Fitting an antibody to the sulfur carrier protein ThiS

An arginine stands where the last strand of bacterial ThiS gives way to its glycine-rich tail, and both chains of the starting antibody Fv met there. The heavy chain also covered the neighboring strands. All structures and all shifts in binding described here came from computation, with none measured in the laboratory.

Target sequence: MVVQAMKVTINGKEQEVSGIKSVRDLLDHLGLDCSKVAVEVNSCVIKRDEYDQTAISHGDVVEIVRFVGGG

Starting design: VH: EVQLVESGGGLVQPGGSLRLSCAASGFTFSKYAMNWVRQAPGKGLEWVSYISINGGFIYYADSVKGRFTISRDNAKNSLYLQMNSLRAEDTAVYYCARIHDDPDDIILTQAFDYWGQGTLVTVSS VL: DIVMTQSPLSLPVTPGEPASISCRSSQSLQNVRGINFLDWYLQKPGQSPQLLIYLASKRASGVPDRFSGSGSGTDFTLKISRVEAEDVGVYYCMQDIDGYTFGQGTRLEIK

Antibody residues carry the prefix HC or LC, for heavy or light chain, and are numbered sequentially along each chain. Residues without a prefix belong to the target. Each mutant was compared with the working design, the best found up to that point.

The first mutant carried LC I97F, in CDR-L3, where the isoleucine only grazed R66. Predicted binding was essentially unchanged. The phenylalanine brushed K36 and R66, apparently finding no surface to settle against.

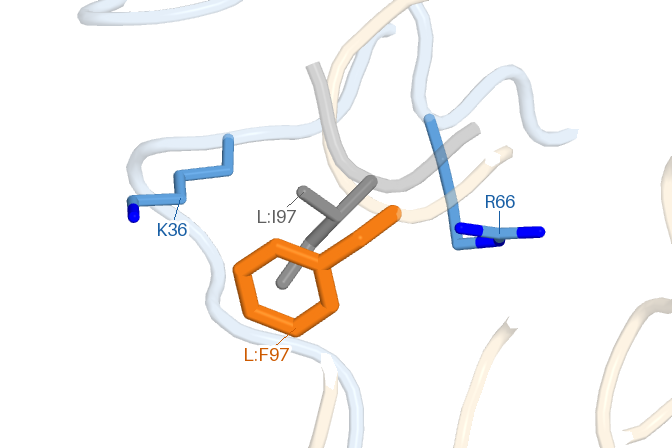
LC I97F near K36 and R66, with the old side chain in gray, the new one in orange and target residues in blue. Only one of the repeated predictions is pictured each time, with dashes for its possible hydrogen bonds; a bond that most other predictions lack is treated as absent in the text.

HC I53V in CDR-H2 was paired with HC D102S in CDR-H3. The isoleucine lay against N11 and E63, with a backbone hydrogen bond to E63, while the aspartate skimmed K13. The modelled interface deteriorated. Valine kept the bond but lost the packing, serine still skimmed K13, and HC N54 lost its backbone bond to E63. A looser fit around E63 may have been responsible, although neither change was tested alone.

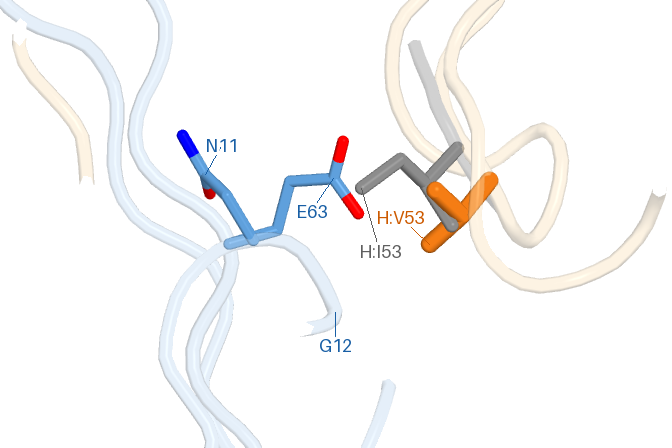
HC I53V beside N11, G12 and E63.

HC L108H and LC D98K altered both CDR3 loops. The leucine bonded to R66 through its backbone, and the aspartate had no lasting contact. This mutant ranked level with the working design. Histidine preserved the bond, as a main-chain interaction allows, and lysine made only glancing contact with F67.

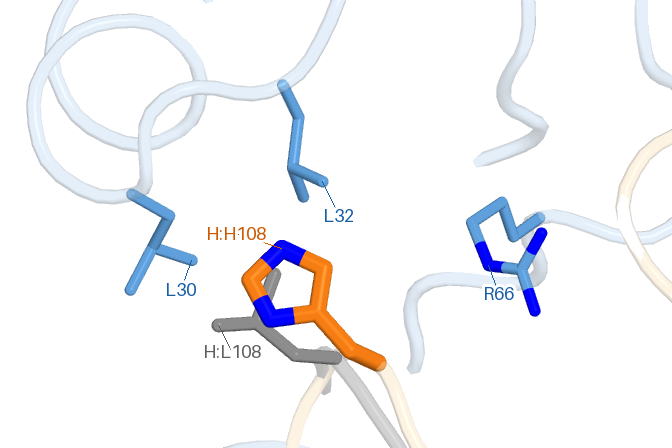
HC L108H with L30, L32 and R66.

HC S52D replaced a CDR-H2 serine that lightly touched E63 and V65. The result was a large predicted loss. No reliable bound structure emerged, so the new contacts could not be read. A larger, negative side chain probably suited this spot poorly, so close to the carboxylates of E40 and E63.

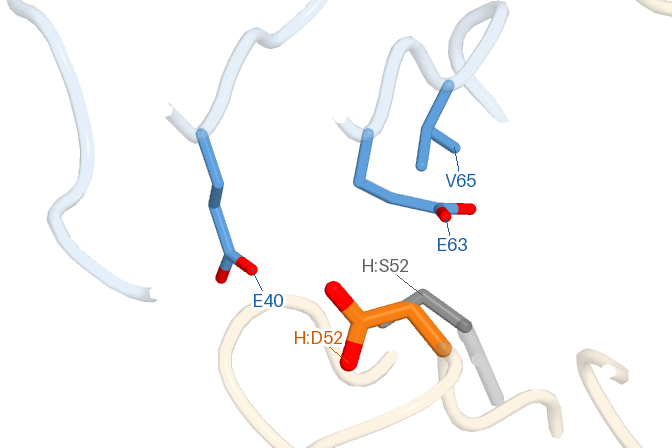
HC S52D near E40, E63 and V65.

In CDR-H1, HC K31S shortened a lysine that rested on G12. The ranking held steady. Serine rested on the same glycine, suggesting that the lysine's length and charge contributed little.

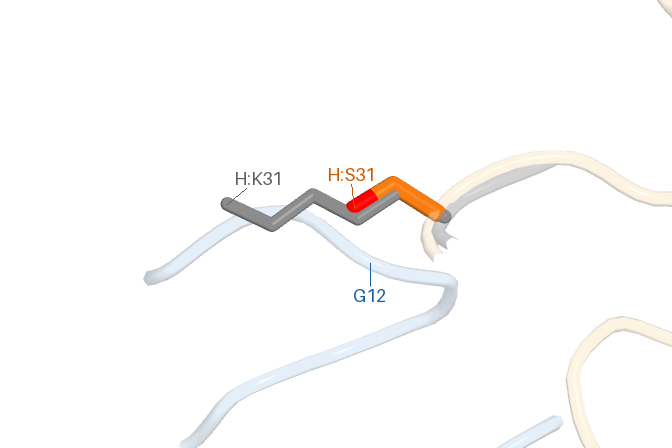
HC K31S next to G12.

HC L108V and LC D98G revisited the leucine bonded to R66 and the unengaged aspartate. There was no clear predicted gain or loss. Valine kept the backbone bond and packed against L32, but HC I107 let go of L32, so one contact may simply have replaced another. The glycine lay loosely by R66 and G70.

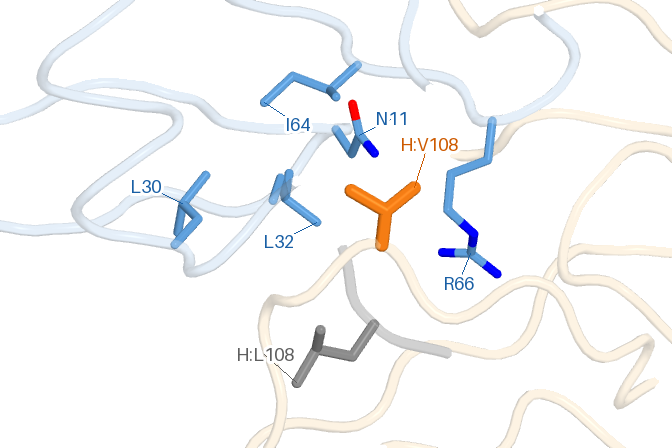
HC L108V among N11, L30, L32, I64 and R66.

HC Y59M in CDR-H2 came with HC Q110N in CDR-H3. The tyrosine packed against F67 and G71, and the glutamine against R66. Together the changes were predicted to diminish binding. Methionine lay against F67 and V68, while the shorter asparagine scarcely reached R66. Losing either the aromatic ring or the glutamine's reach could explain the decline.

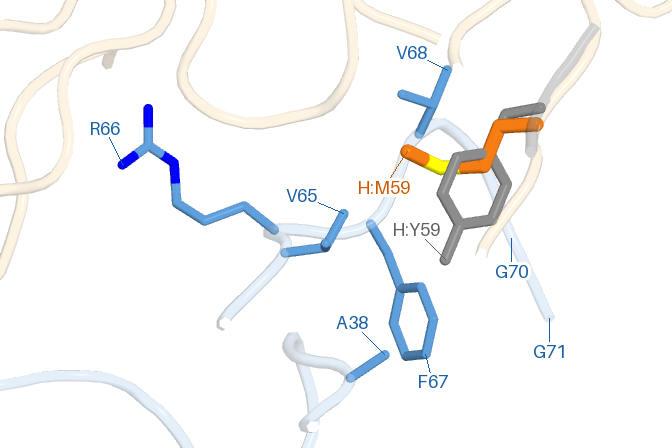
HC Y59M with A38, V65 and the tail around F67 and G71.

HC N54S changed a CDR-H2 asparagine that bonded to E63 through its backbone. The modelled interface improved, and this mutant became the working design. Serine retained that bond and added hydrogen bonds to E40 and E63. Its short side chain probably placed a hydroxyl where both carboxylates could accept it. Elsewhere, HC I107 gained a backbone bond to R66 and lost its packing on L32.

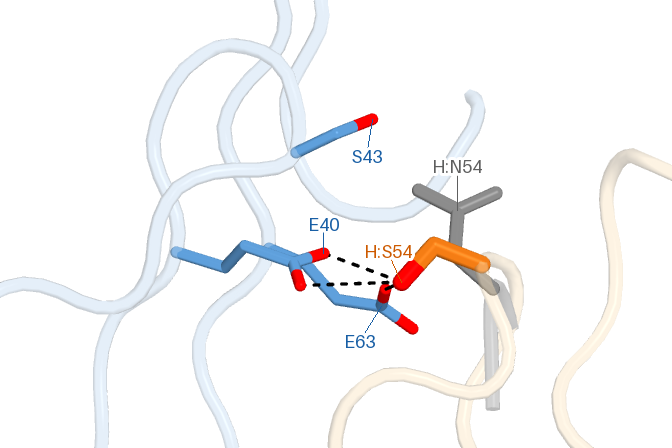
HC N54S beside E40, S43 and E63.

On this new background, LC R33H replaced a CDR-L1 arginine that lay against G31 and bonded to the backbone of L30. Predicted binding stayed about the same. Histidine also lay against G31 and bonded to that residue's backbone instead, so either side chain seemed able to serve the end of the target's helix.

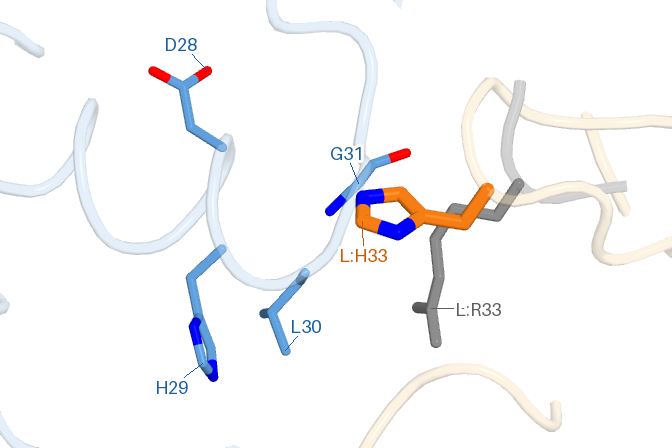
LC R33H near D28, H29, L30 and G31.

LC D98S and LC Y100V were combined in CDR-L3. The aspartate now brushed R66, F67 and V68, and the tyrosine packed against F67. The mutant ranked neither higher nor lower. Serine grazed F67 and G71, and valine only G71. The tyrosine's packing thus appeared dispensable, though contacts also shifted in CDR-H3 and may have compensated.

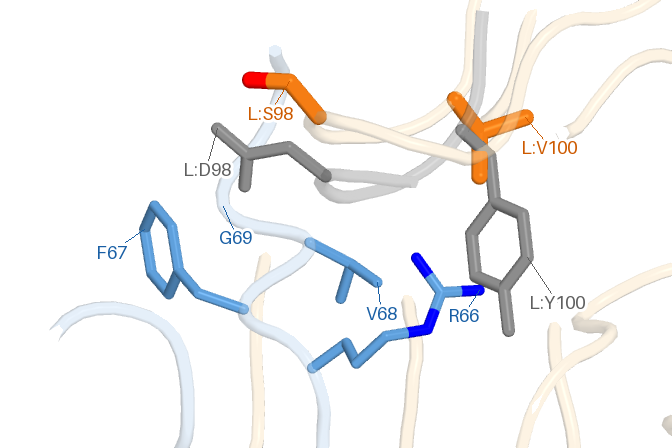
LC D98S and LC Y100V alongside R66, F67, V68 and G69.

LC D96Q removed the charge from a CDR-L3 aspartate that held R66 by a salt bridge and a backbone hydrogen bond. The predicted effect was negligible. Glutamine kept the backbone bond and made a neutral hydrogen bond in place of the bridge, which suggested that a polar partner was enough here.

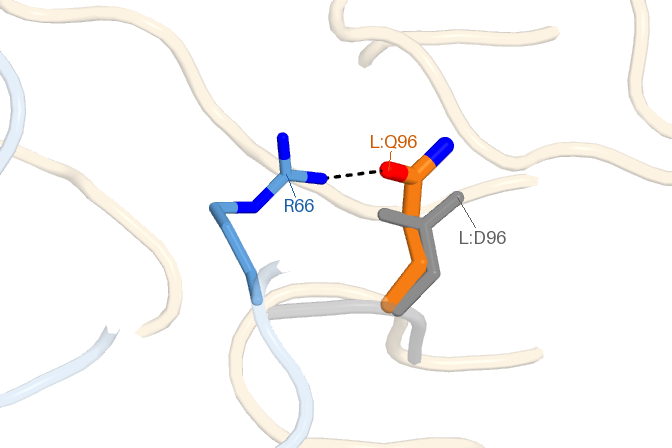
LC D96Q facing R66.

LC Y100L exchanged the tyrosine lying against F67 for an aliphatic residue. The modelled interface was about as good as before. Leucine also packed against F67, consistent with the earlier sign that this position did not need a ring.

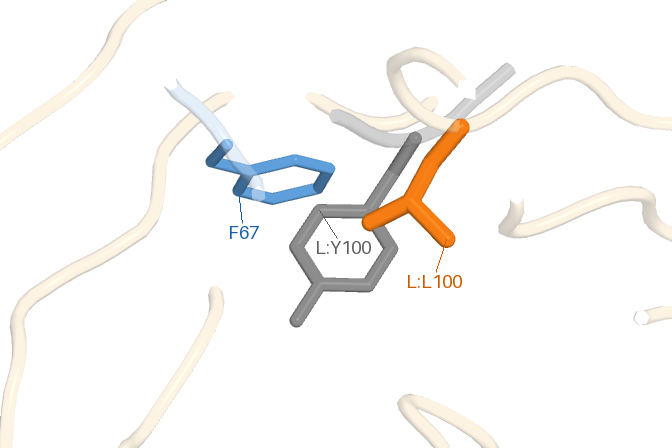
LC Y100L beside F67.

HC D101L and HC L108P both fell in CDR-H3. The aspartate formed a salt bridge with K13, and the leucine had its backbone bond to R66. The pair was predicted to boost binding and was carried into the working design. HC L101 gave up the bridge and only brushed N11, while HC P108 kept the R66 bond and packed against L30 and L32.

The surrounding loop also adjusted. HC D102 and HC D105 made backbone bonds to K13 and HC I106 traded K13 for H29, while HC I107 lost its contacts with L30 and R66. Proline may have stiffened the loop in a favorable shape, since valine had reached L32 without evident benefit, but the contributions of the two changes could not be separated.

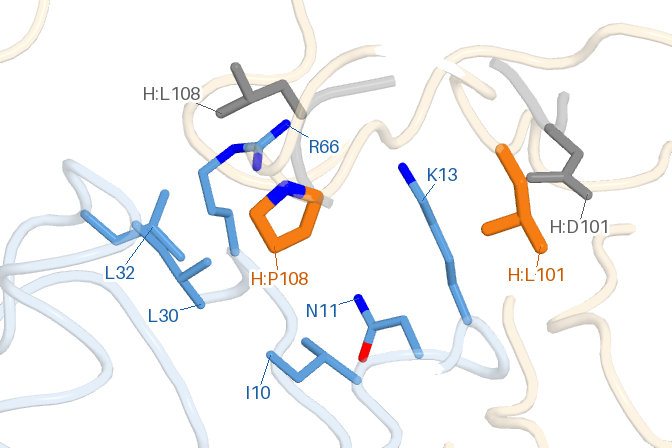
HC L108P and HC D101L with I10, N11, K13, L30, L32 and R66.

LC V32I and LC F37Y were made together in CDR-L1. The valine had no persistent contact, and the phenylalanine packed against R66. This mutant ranked lower. Isoleucine remained unengaged and tyrosine still packed against R66, so the contacts offered no explanation.

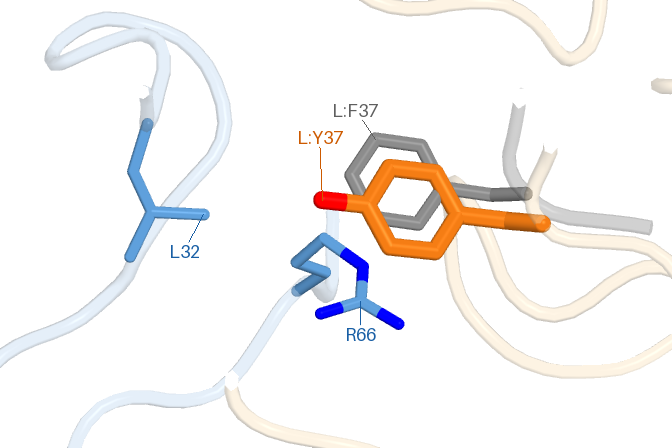
LC F37Y near L32 and R66.

LC V32I was then made alone, again replacing the valine that stood clear of the target. Predicted binding hardly moved, and the isoleucine merely grazed D33. This pointed to LC F37Y, alone or in combination, as the source of the preceding loss. Its added hydroxyl may have been hard to accommodate beside R66.

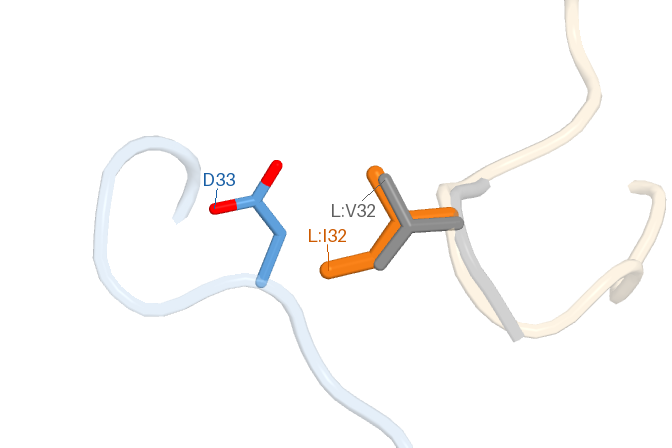
LC V32I near D33.

The best design overall carried HC N54S, HC D101L and HC L108P, and showed a large predicted gain over the start, with a confidently modelled interface.

Final design: VH: EVQLVESGGGLVQPGGSLRLSCAASGFTFSKYAMNWVRQAPGKGLEWVSYISISGGFIYYADSVKGRFTISRDNAKNSLYLQMNSLRAEDTAVYYCARIHLDPDDIIPTQAFDYWGQGTLVTVSS VL: DIVMTQSPLSLPVTPGEPASISCRSSQSLQNVRGINFLDWYLQKPGQSPQLLIYLASKRASGVPDRFSGSGSGTDFTLKISRVEAEDVGVYYCMQDIDGYTFGQGTRLEIK

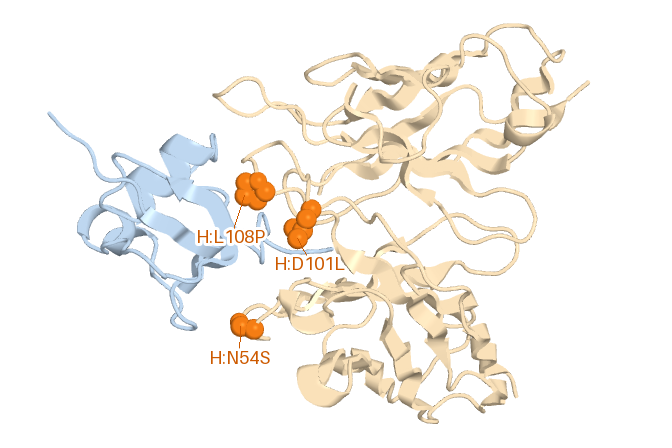
The final complex, with the target in pale blue, the antibody in pale orange and the changed side chains as orange spheres.

The predictions favor a binder that surrounds R66, with a polar partner at LC 96, phenylalanine at LC 37, glutamine at HC 110 and a backbone bond from HC 108. Aromatic residues at HC 50, 57 and 59 covered the surface around V65 and F67, although only HC 59 was varied, and never alone. At E40 and E63, the models prefer small, neutral hydroxyl residues at HC 52 and 54, with isoleucine between them. Against L30 and L32 they favor proline at HC 108, accompanied by leucine at HC 101.

The salt bridges from HC 101 and LC 96 appeared expendable, and HC 31 and LC 32, 33, 97, 98 and 100 tolerated the changes tried. Above all, the predictions argue against a negative charge at HC 52. They also weigh against tyrosine at LC 37 and against the paired changes that trimmed HC 53 and 102 or HC 59 and 110.